Student: A tyrosine on one helix of this target lies against both CDR1 and CDR2 of a nanobody. The target is an NB-ARC and TPR domain protein from Lasallia pustulata, possibly just one domain of it.

Target sequence: MAEAEAMYRRALEGSEKAWGPEHTSTLDTVDNLGNLYNNQGKMAEAEAMYRRALEGYEKAWGPEHTSTLDTINKLGVLYADQGKMAEAEAMYRRALEGYEKAWGPR

Starting nanobody: EVKLVESGGGLVQPGGSLRLSCAASGRTASLVLVGWYRQTPGKQRDLVAGIYVLDRTIYGDSVKGRFTISRDNTKNTVYLQMNSLKPEDTAVYYCAATRGFSPDPGDLAYWGQGTQVTVSS

Predicted starting complex, target first:
């Protein structure tokens, strides 16, 4: 628990200092903290991290970039694990529609 | 954790039908893709059919029009209806699942132990 979280928190502090809180390298670390919190069952903390990453990725690369879509999927998974099925399905619909545009046979 | 248990395999004559079932238990609500894969000795596992959240489906080219994947969410079970079976359909059939969108066998997180399907006269 503590070693991985401490490592990601140090990386986050470094990235924020070097590039700012919304740089994509900083957002990658935010996403990793979300994954860690999710694995620990800390759902509220995971959601906060994923929402921060989502907002940043949308601004940086737009709503259909793979990093944006992967984060939307992670929110869907998080909601589904909590039994919040309507919220999960809304996220999955966004992710699926985006993947079909980005990764279709074209 | 997720456990996948396949059933419904067996011996069938060419032209026959089988229905495979994949019963899922554990943390299944967040699964994004559940699919059927098959393997013959010495070969890699190949996609047969997959079903995504919102019931979007995909099929391997060799089974289109003959196989149908479906899901009953109240039973946490995914089905593969296999019609017009051919000897080349003979394989071990695996149920697999993941919380991602890639259907590549290398990207699946959970696998059942497999069920043998043999199509022989």
């Amino acid at each position: 628990m503590a070693e991985a979280e401490a490592m990601y928190r140090r990386a986050l502090e470094g990235s924020e200092k070097a590039w700012g809180p919304e740089h994509t390298s900083t957002l990658d670390t935010v996403d990793n903290l979300g994954n860690l919190y999710n694995n620990q069952g800390k759902m509220a903390e995971a959601e906060a991290m994923y929402r921060r990453a989502l907002e940043g990725y949308e601004k940086a690369w737009g709503p259909e970039h793979t990093s944006t879509l992967d984060t939307i999927n992670k929110l869907g998974v998080l909601y589904a694990d909590q039994g919040k099925m309507a919220e999960a399905e809304a996220m999955y619909r966004r992710a699926l529609e985006g993947y079909e545009k980005a990764w279709g046979p074209r | 954790e997720v456990k996948l248990v396949e059933s419904g395999g067996g011996l069938v004559q060419p032209g026959g039908s089988l229905r495979l079932s994949c019963a899922a238990s554990g943390r299944t609500a967040s699964l994004v893709l559940v699919g059927w894969y098959r393997q013959t000795p010495g070969k890699q596992r190949d996609l047969v059919a997959g079903i995504y959240v919102l019931d979007r489906t995909i099929y391997g080219d060799s089974v289109k029009g003959r196989f149908t994947i479906s899901r009953d969410n109240t039973k946490n079970t995914v089905y593969l209806q296999m019609n017009s079976l051919k000897p080349e359909d003979t394989a071990v059939y695996y149920c697999a699942a993941t919380r991602g969108f890639s259907p590549d066998p290398g990207d699946l997180a959970y696998w059942g132990q497999g069920t043998q399907v043999t199509v022989s006269s």

Tutor: That is target Y92. Numbering runs sequentially along each chain, with no antibody scheme. All structures and binding outcomes here are computed predictions, and none is measured in an assay.

Student: Binder L54 rests on target E89 and R93, while binder R56 touches target L96 and forms a salt bridge with E100. Does L54D with R56T compromise binding?

Tutor: Yes, predicted binding suffers severely, and no reliable pose emerges. Aspartate near target E89 may be repelled, and threonine cannot keep the salt bridge, but their effects can't be separated.

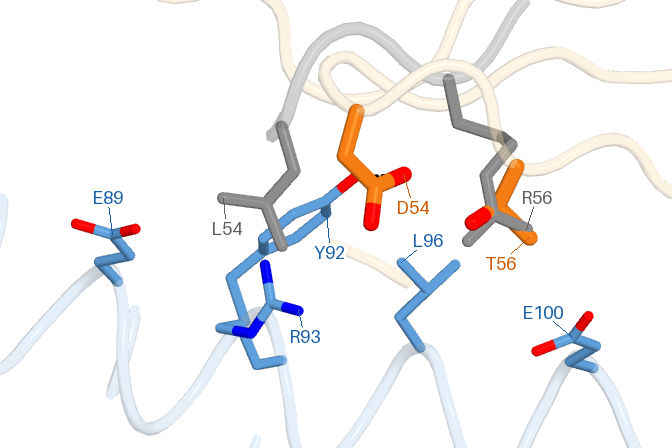
L54D and R56T by target E89, R93, L96 and E100, with old side chains gray, new ones orange and target residues blue. Each close-up shows one of several predicted models, with close polar atoms joined by dashes; the text goes by what most predictions agree on, which may be fewer bonds.

Student: Binder S30 touches target V77 and hydrogen-bonds to D81, with a backbone hydrogen bond to Y92. Is S30G with R56I bad news?

Tutor: Yes, very bad news for predicted binding. The mutant has no dependable placement, plausibly because it loses both a hydroxyl and a charge facing the target's acidic residues.

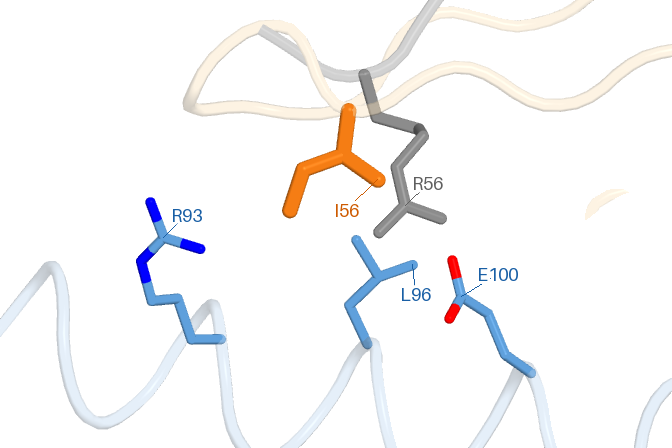
R56I beside target R93, L96 and E100.

Student: Binder F101 sits among target N73, A95, L96 and Y99. Would ordering L54W with F101A give me a better binder?

Tutor: No, a far worse one is predicted, with no settled pose. Alanine may leave a largely nonpolar pocket empty, or tryptophan may be too bulky.

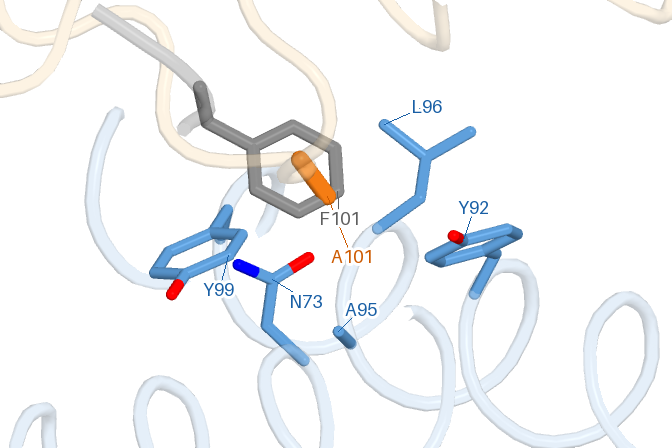
F101A among target N73, Y92, A95, L96 and Y99.

Student: Binder R99 lies on target V77 and has a backbone hydrogen bond with N73. Does binding survive R99S with F101N intact?

Tutor: No, it is predicted to weaken drastically, and the pose becomes uncertain. Both replacements are smaller and polar, so either could sacrifice packing.

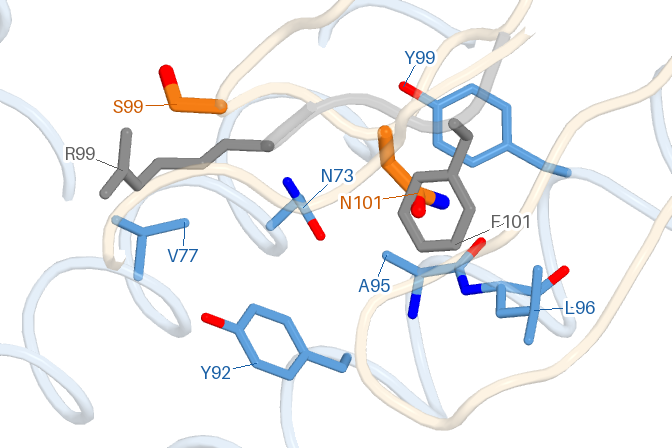
R99S and F101N near target N73, V77, L96 and Y99.

Student: Binder R27 forms a salt bridge with target D81. Is R27N with R99H an improvement or a regression?

Tutor: A large predicted regression, without a trustworthy pose. Losing that charge pair may matter, as may histidine's different fit against target V77.

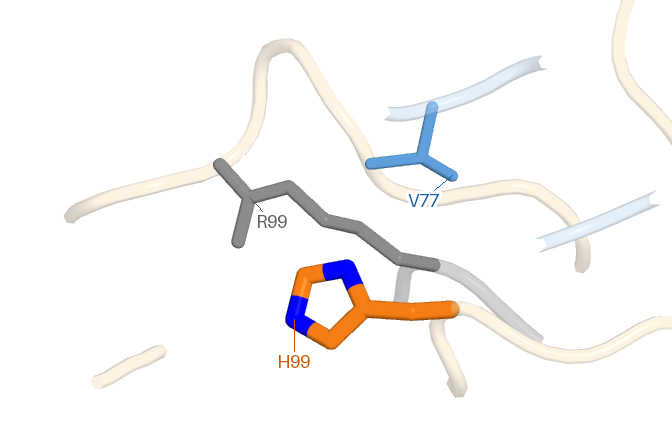
R99H beside target V77.

Student: Does F101K alone, replacing the ring against target A95, L96 and Y99, enhance binding?

Tutor: No, it sharply reduces modelled binding. No convincing complex forms, probably because burying a charge among those side chains is costly.

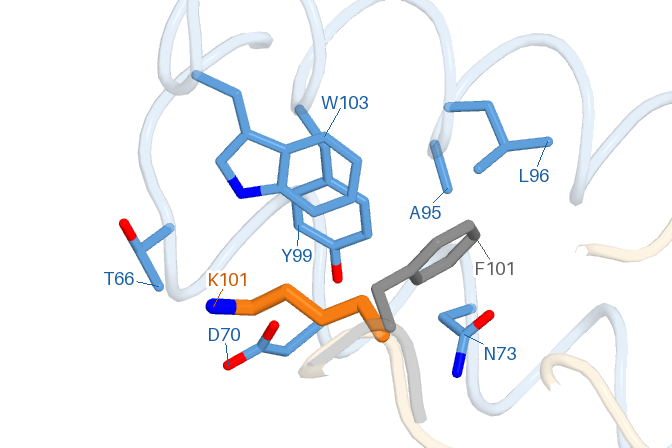
F101K with target D70, N73, A95, L96 and Y99.

Student: Binder A109 has no steady target contact. Does A109D compromise binding?

Tutor: No, it is predicted to roughly match the incumbent, which remains the starting design. Binder L54 gains contact with target L96, but the aspartate finds no steady partner, which may explain the tolerance.

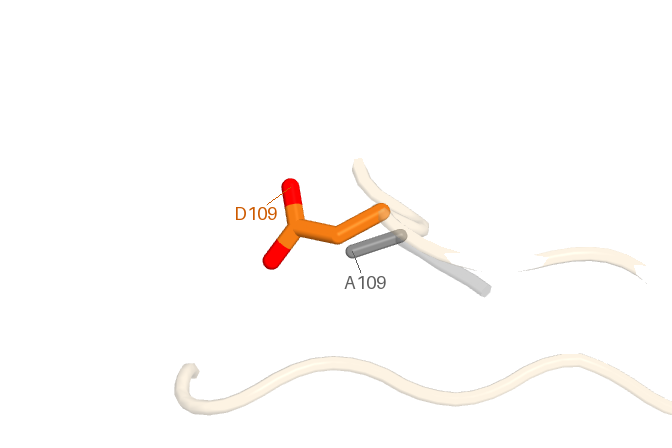
A109D, with no target residue close enough to draw.

Student: Is F101P, in that same pocket by target L96 and Y99, bad news?

Tutor: No, neither good nor bad in the prediction, so the incumbent stays. Proline packs against only target Y99, and binder Y52 gains contact with target L96 as binder R56 loses it. Perhaps proline's rigid, nonpolar ring holds the loop in a useful shape, but the contacts don't explain the tie.

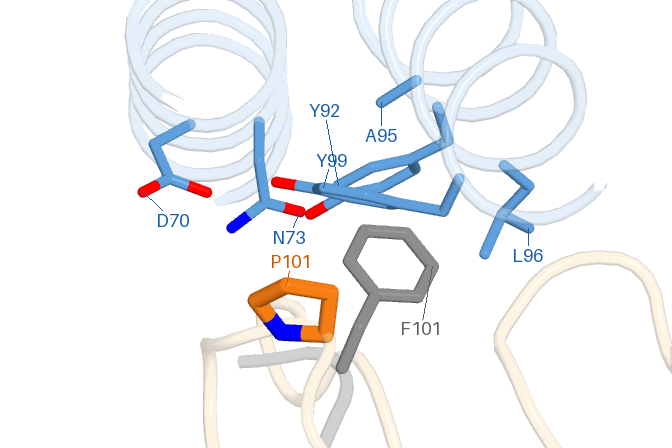
F101P among target N73, Y92, L96 and Y99.

Student: Neither I58 nor P103 of the binder steadily touches the target. Would ordering I58F with P103R give me a better binder?

Tutor: Yes, a better one is predicted, and it becomes the incumbent. Binder F58 has no steady contact and R103 only grazes target W103, but binder Y52 now lies against target L96 and W103. The benefit may be indirect, and neither mutation can take sole credit.

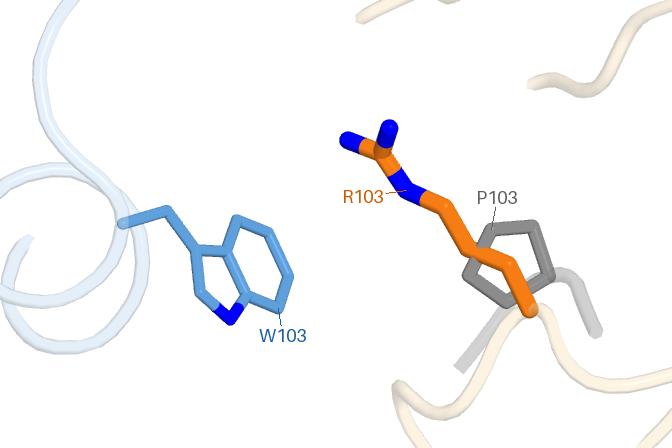
P103R beside target W103.

Student: Binder T28, like A109, lacks a steady target partner. Does binding survive T28I with A109D intact?

Tutor: No, predicted binding weakens. Neither new residue engages the target, but CDR1 rearranges its contacts. Binder R27 loses its salt bridge, and S30 loses target V77 and the backbone bond to Y92. New contacts from binder A29 to target M85 and Y92, and from binder L54 to that tyrosine, apparently don't compensate. T28I is the likelier cause, since A109D alone is neutral, though in the starting design.

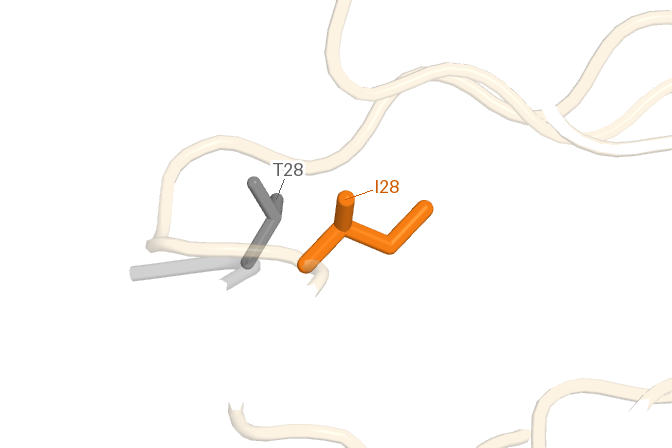
T28I, with no target residue within drawing distance.

Student: Binder A29 just brushes target A80 and M85, and binder R56 still pairs with target E100. Is A29L with R56I an improvement or a regression?

Tutor: A predicted regression. The leucine skims target A80, the isoleucine skims target L96, and the salt bridge disappears, as does binder S30's backbone bond to target Y92. Either loss could contribute.

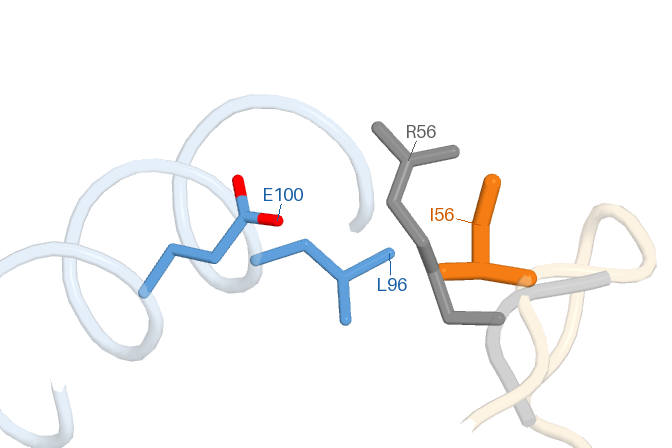
R56I near target L96 and E100.

Student: Does R27N with R56L, replacing the arginines paired with target D81 and E100, enhance binding?

Tutor: No, it greatly reduces computed binding, leaving no reliable pose. Neutral side chains can make neither salt bridge, which likely removes anchors on both sides of the site.

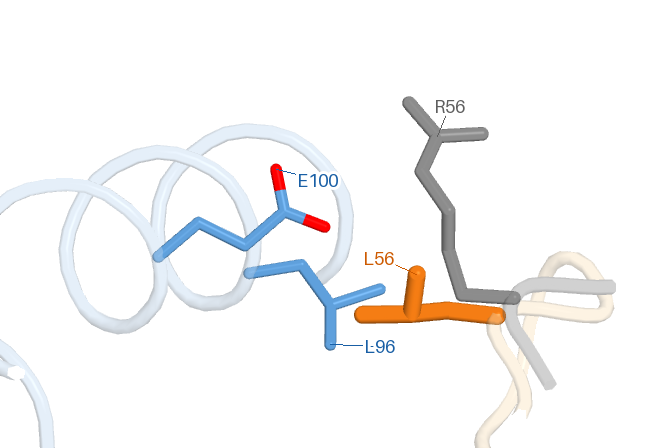
R56L near target L96 and E100.

Student: Binder Y52 rests on target L96 and W103. Does Y52F compromise binding?

Tutor: No, it's a predicted improvement and is carried forward. Phenylalanine keeps both contacts, and binder F101 now also reaches target Y92. Only a hydroxyl is removed, suggesting that this greasy patch prefers a wholly nonpolar ring.

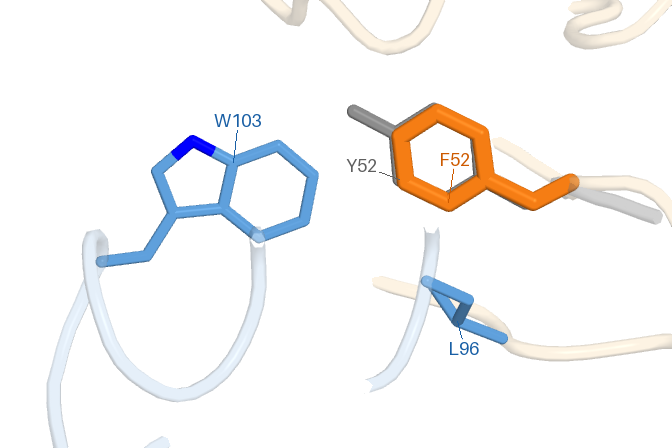
Y52F against target L96 and W103.

Student: Binder F101 now touches target N73, Y92, A95, L96, Y99 and W103, while binder F58 has no steady partner. Is F58W with F101D bad news?

Tutor: Yes, predicted binding is far worse, and the mutant can't be placed with confidence. Burying a charge is the likely problem, as with lysine, although the tryptophan may contribute.

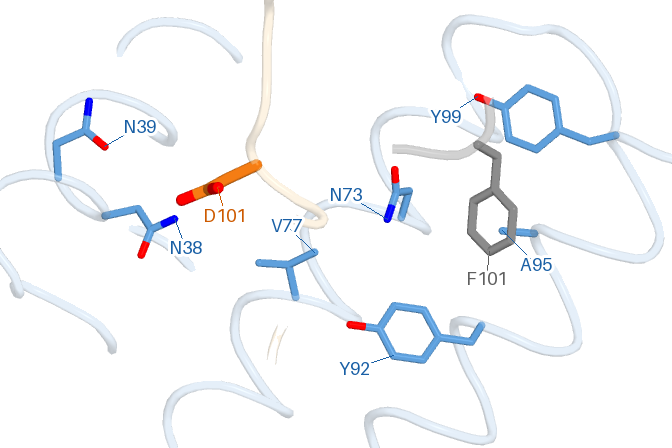
F101D laid onto the earlier design's pose, near target N73, V77, Y92, A95 and Y99.

Student: Binder T57 and Y59 make no lasting target contact. Would ordering T57W with Y59W give me a better binder?

Tutor: No, an equivalent one is expected, so the incumbent stays. Binder W57 gains a backbone hydrogen bond with target R106, but neither large ring finds steady packing on the target, perhaps explaining why they add little.

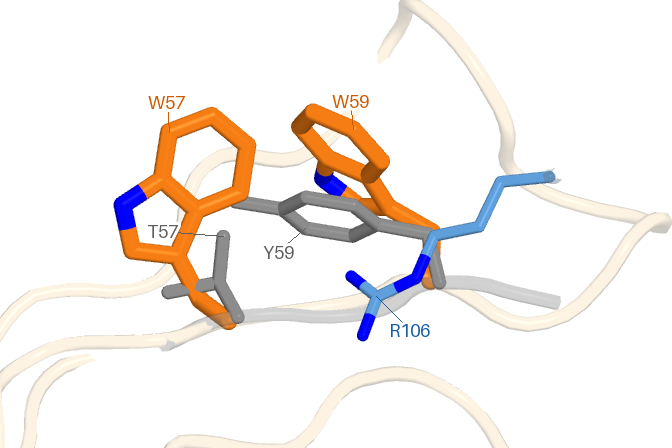
T57W and Y59W with target R106.

Student: Binder V53 leans on target Y92, which also lines the pocket around binder F101. Does binding survive V53I with F101Y intact?

Tutor: No, it weakens greatly in the prediction. Isoleucine still touches target Y92. The new tyrosine keeps most pocket contacts but trades packing on Y92 for a hydrogen bond to its backbone, while binder S30 loses its own bond to that residue. The added hydroxyl or the larger isoleucine may disturb a close fit, so a new hydrogen bond needn't be a net gain.

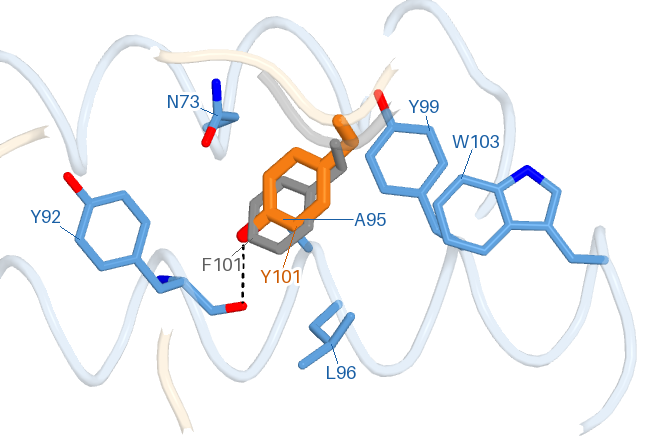
F101Y among target N73, Y92, A95, L96, Y99 and W103.

Student: Binder R56 lies along target L96 and E100, keeping its salt bridge, and binder T57 has no steady contact. Is R56K with T57I an improvement or a regression?

Tutor: A predicted improvement, and both are kept. Lysine preserves the packing and the salt bridge, while isoleucine has no steady partner. Binder F58 now meets target W103 in place of binder R103. CDR2 may settle more favorably while retaining its charge, but either mutation could be responsible.

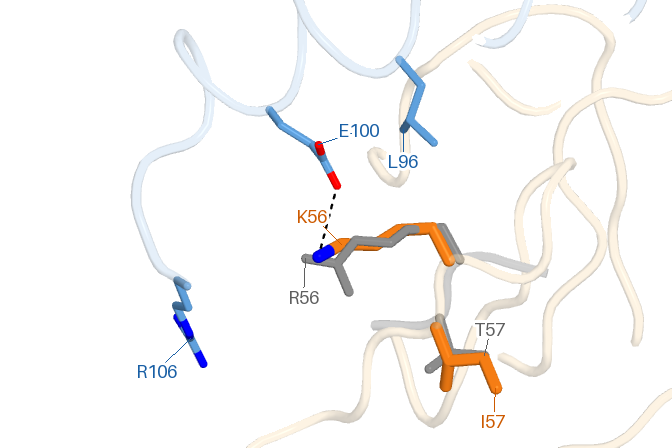
R56K and T57I with target L96, E100 and R106.

Student: Which design is best overall?

Tutor: That mutant, carrying Y52F, R56K, T57I, I58F and P103R. It is predicted to bind far better than the start, with a confidently modelled interface.

Final nanobody: EVKLVESGGGLVQPGGSLRLSCAASGRTASLVLVGWYRQTPGKQRDLVAGIFVLDKIFYGDSVKGRFTISRDNTKNTVYLQMNSLKPEDTAVYYCAATRGFSRDPGDLAYWGQGTQVTVSS

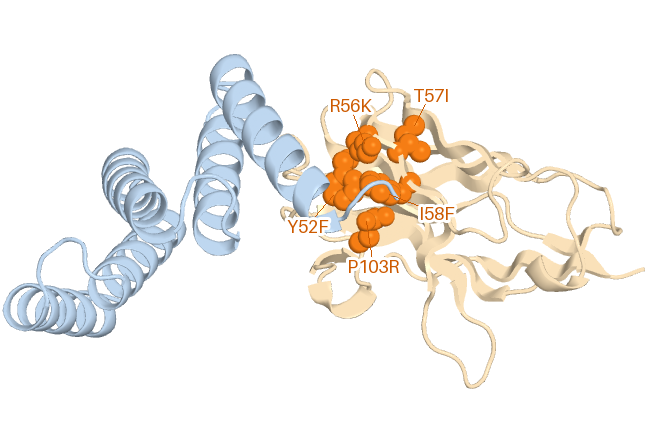
The whole final complex, with the target pale blue, the binder pale orange and side chains that differ from the start as orange spheres.

Student: So what does this target want from a binder?

Tutor: The predictions favor a nonpolar center flanked by charge pairs. Binder F101 fills the pocket around target Y92, A95, L96 and Y99, while binder F52 and F58 cover target W103, with phenylalanine preferred to tyrosine at 52. Binder V32 and V53 offer small nonpolar side chains to target Y92, and binder L54 spans target E89, R93 and L96.

Around that center, they favor positive residues at binder 27 and 56, facing target D81 and E100, and serine at binder 30, hydrogen-bonding to target D81 and Y92. Binder R99 holds target N73 and V77, and framework D61 pairs with target R106. These roles are less certain, since none is tested by a lone mutation.

They argue against charge at binder 101, where only proline matches phenylalanine among the replacements tried. Also avoid neutralizing binder 27 or 56, or disturbing the backbone bond between binder S30 and target Y92, since every mutant that does so is predicted to bind worse.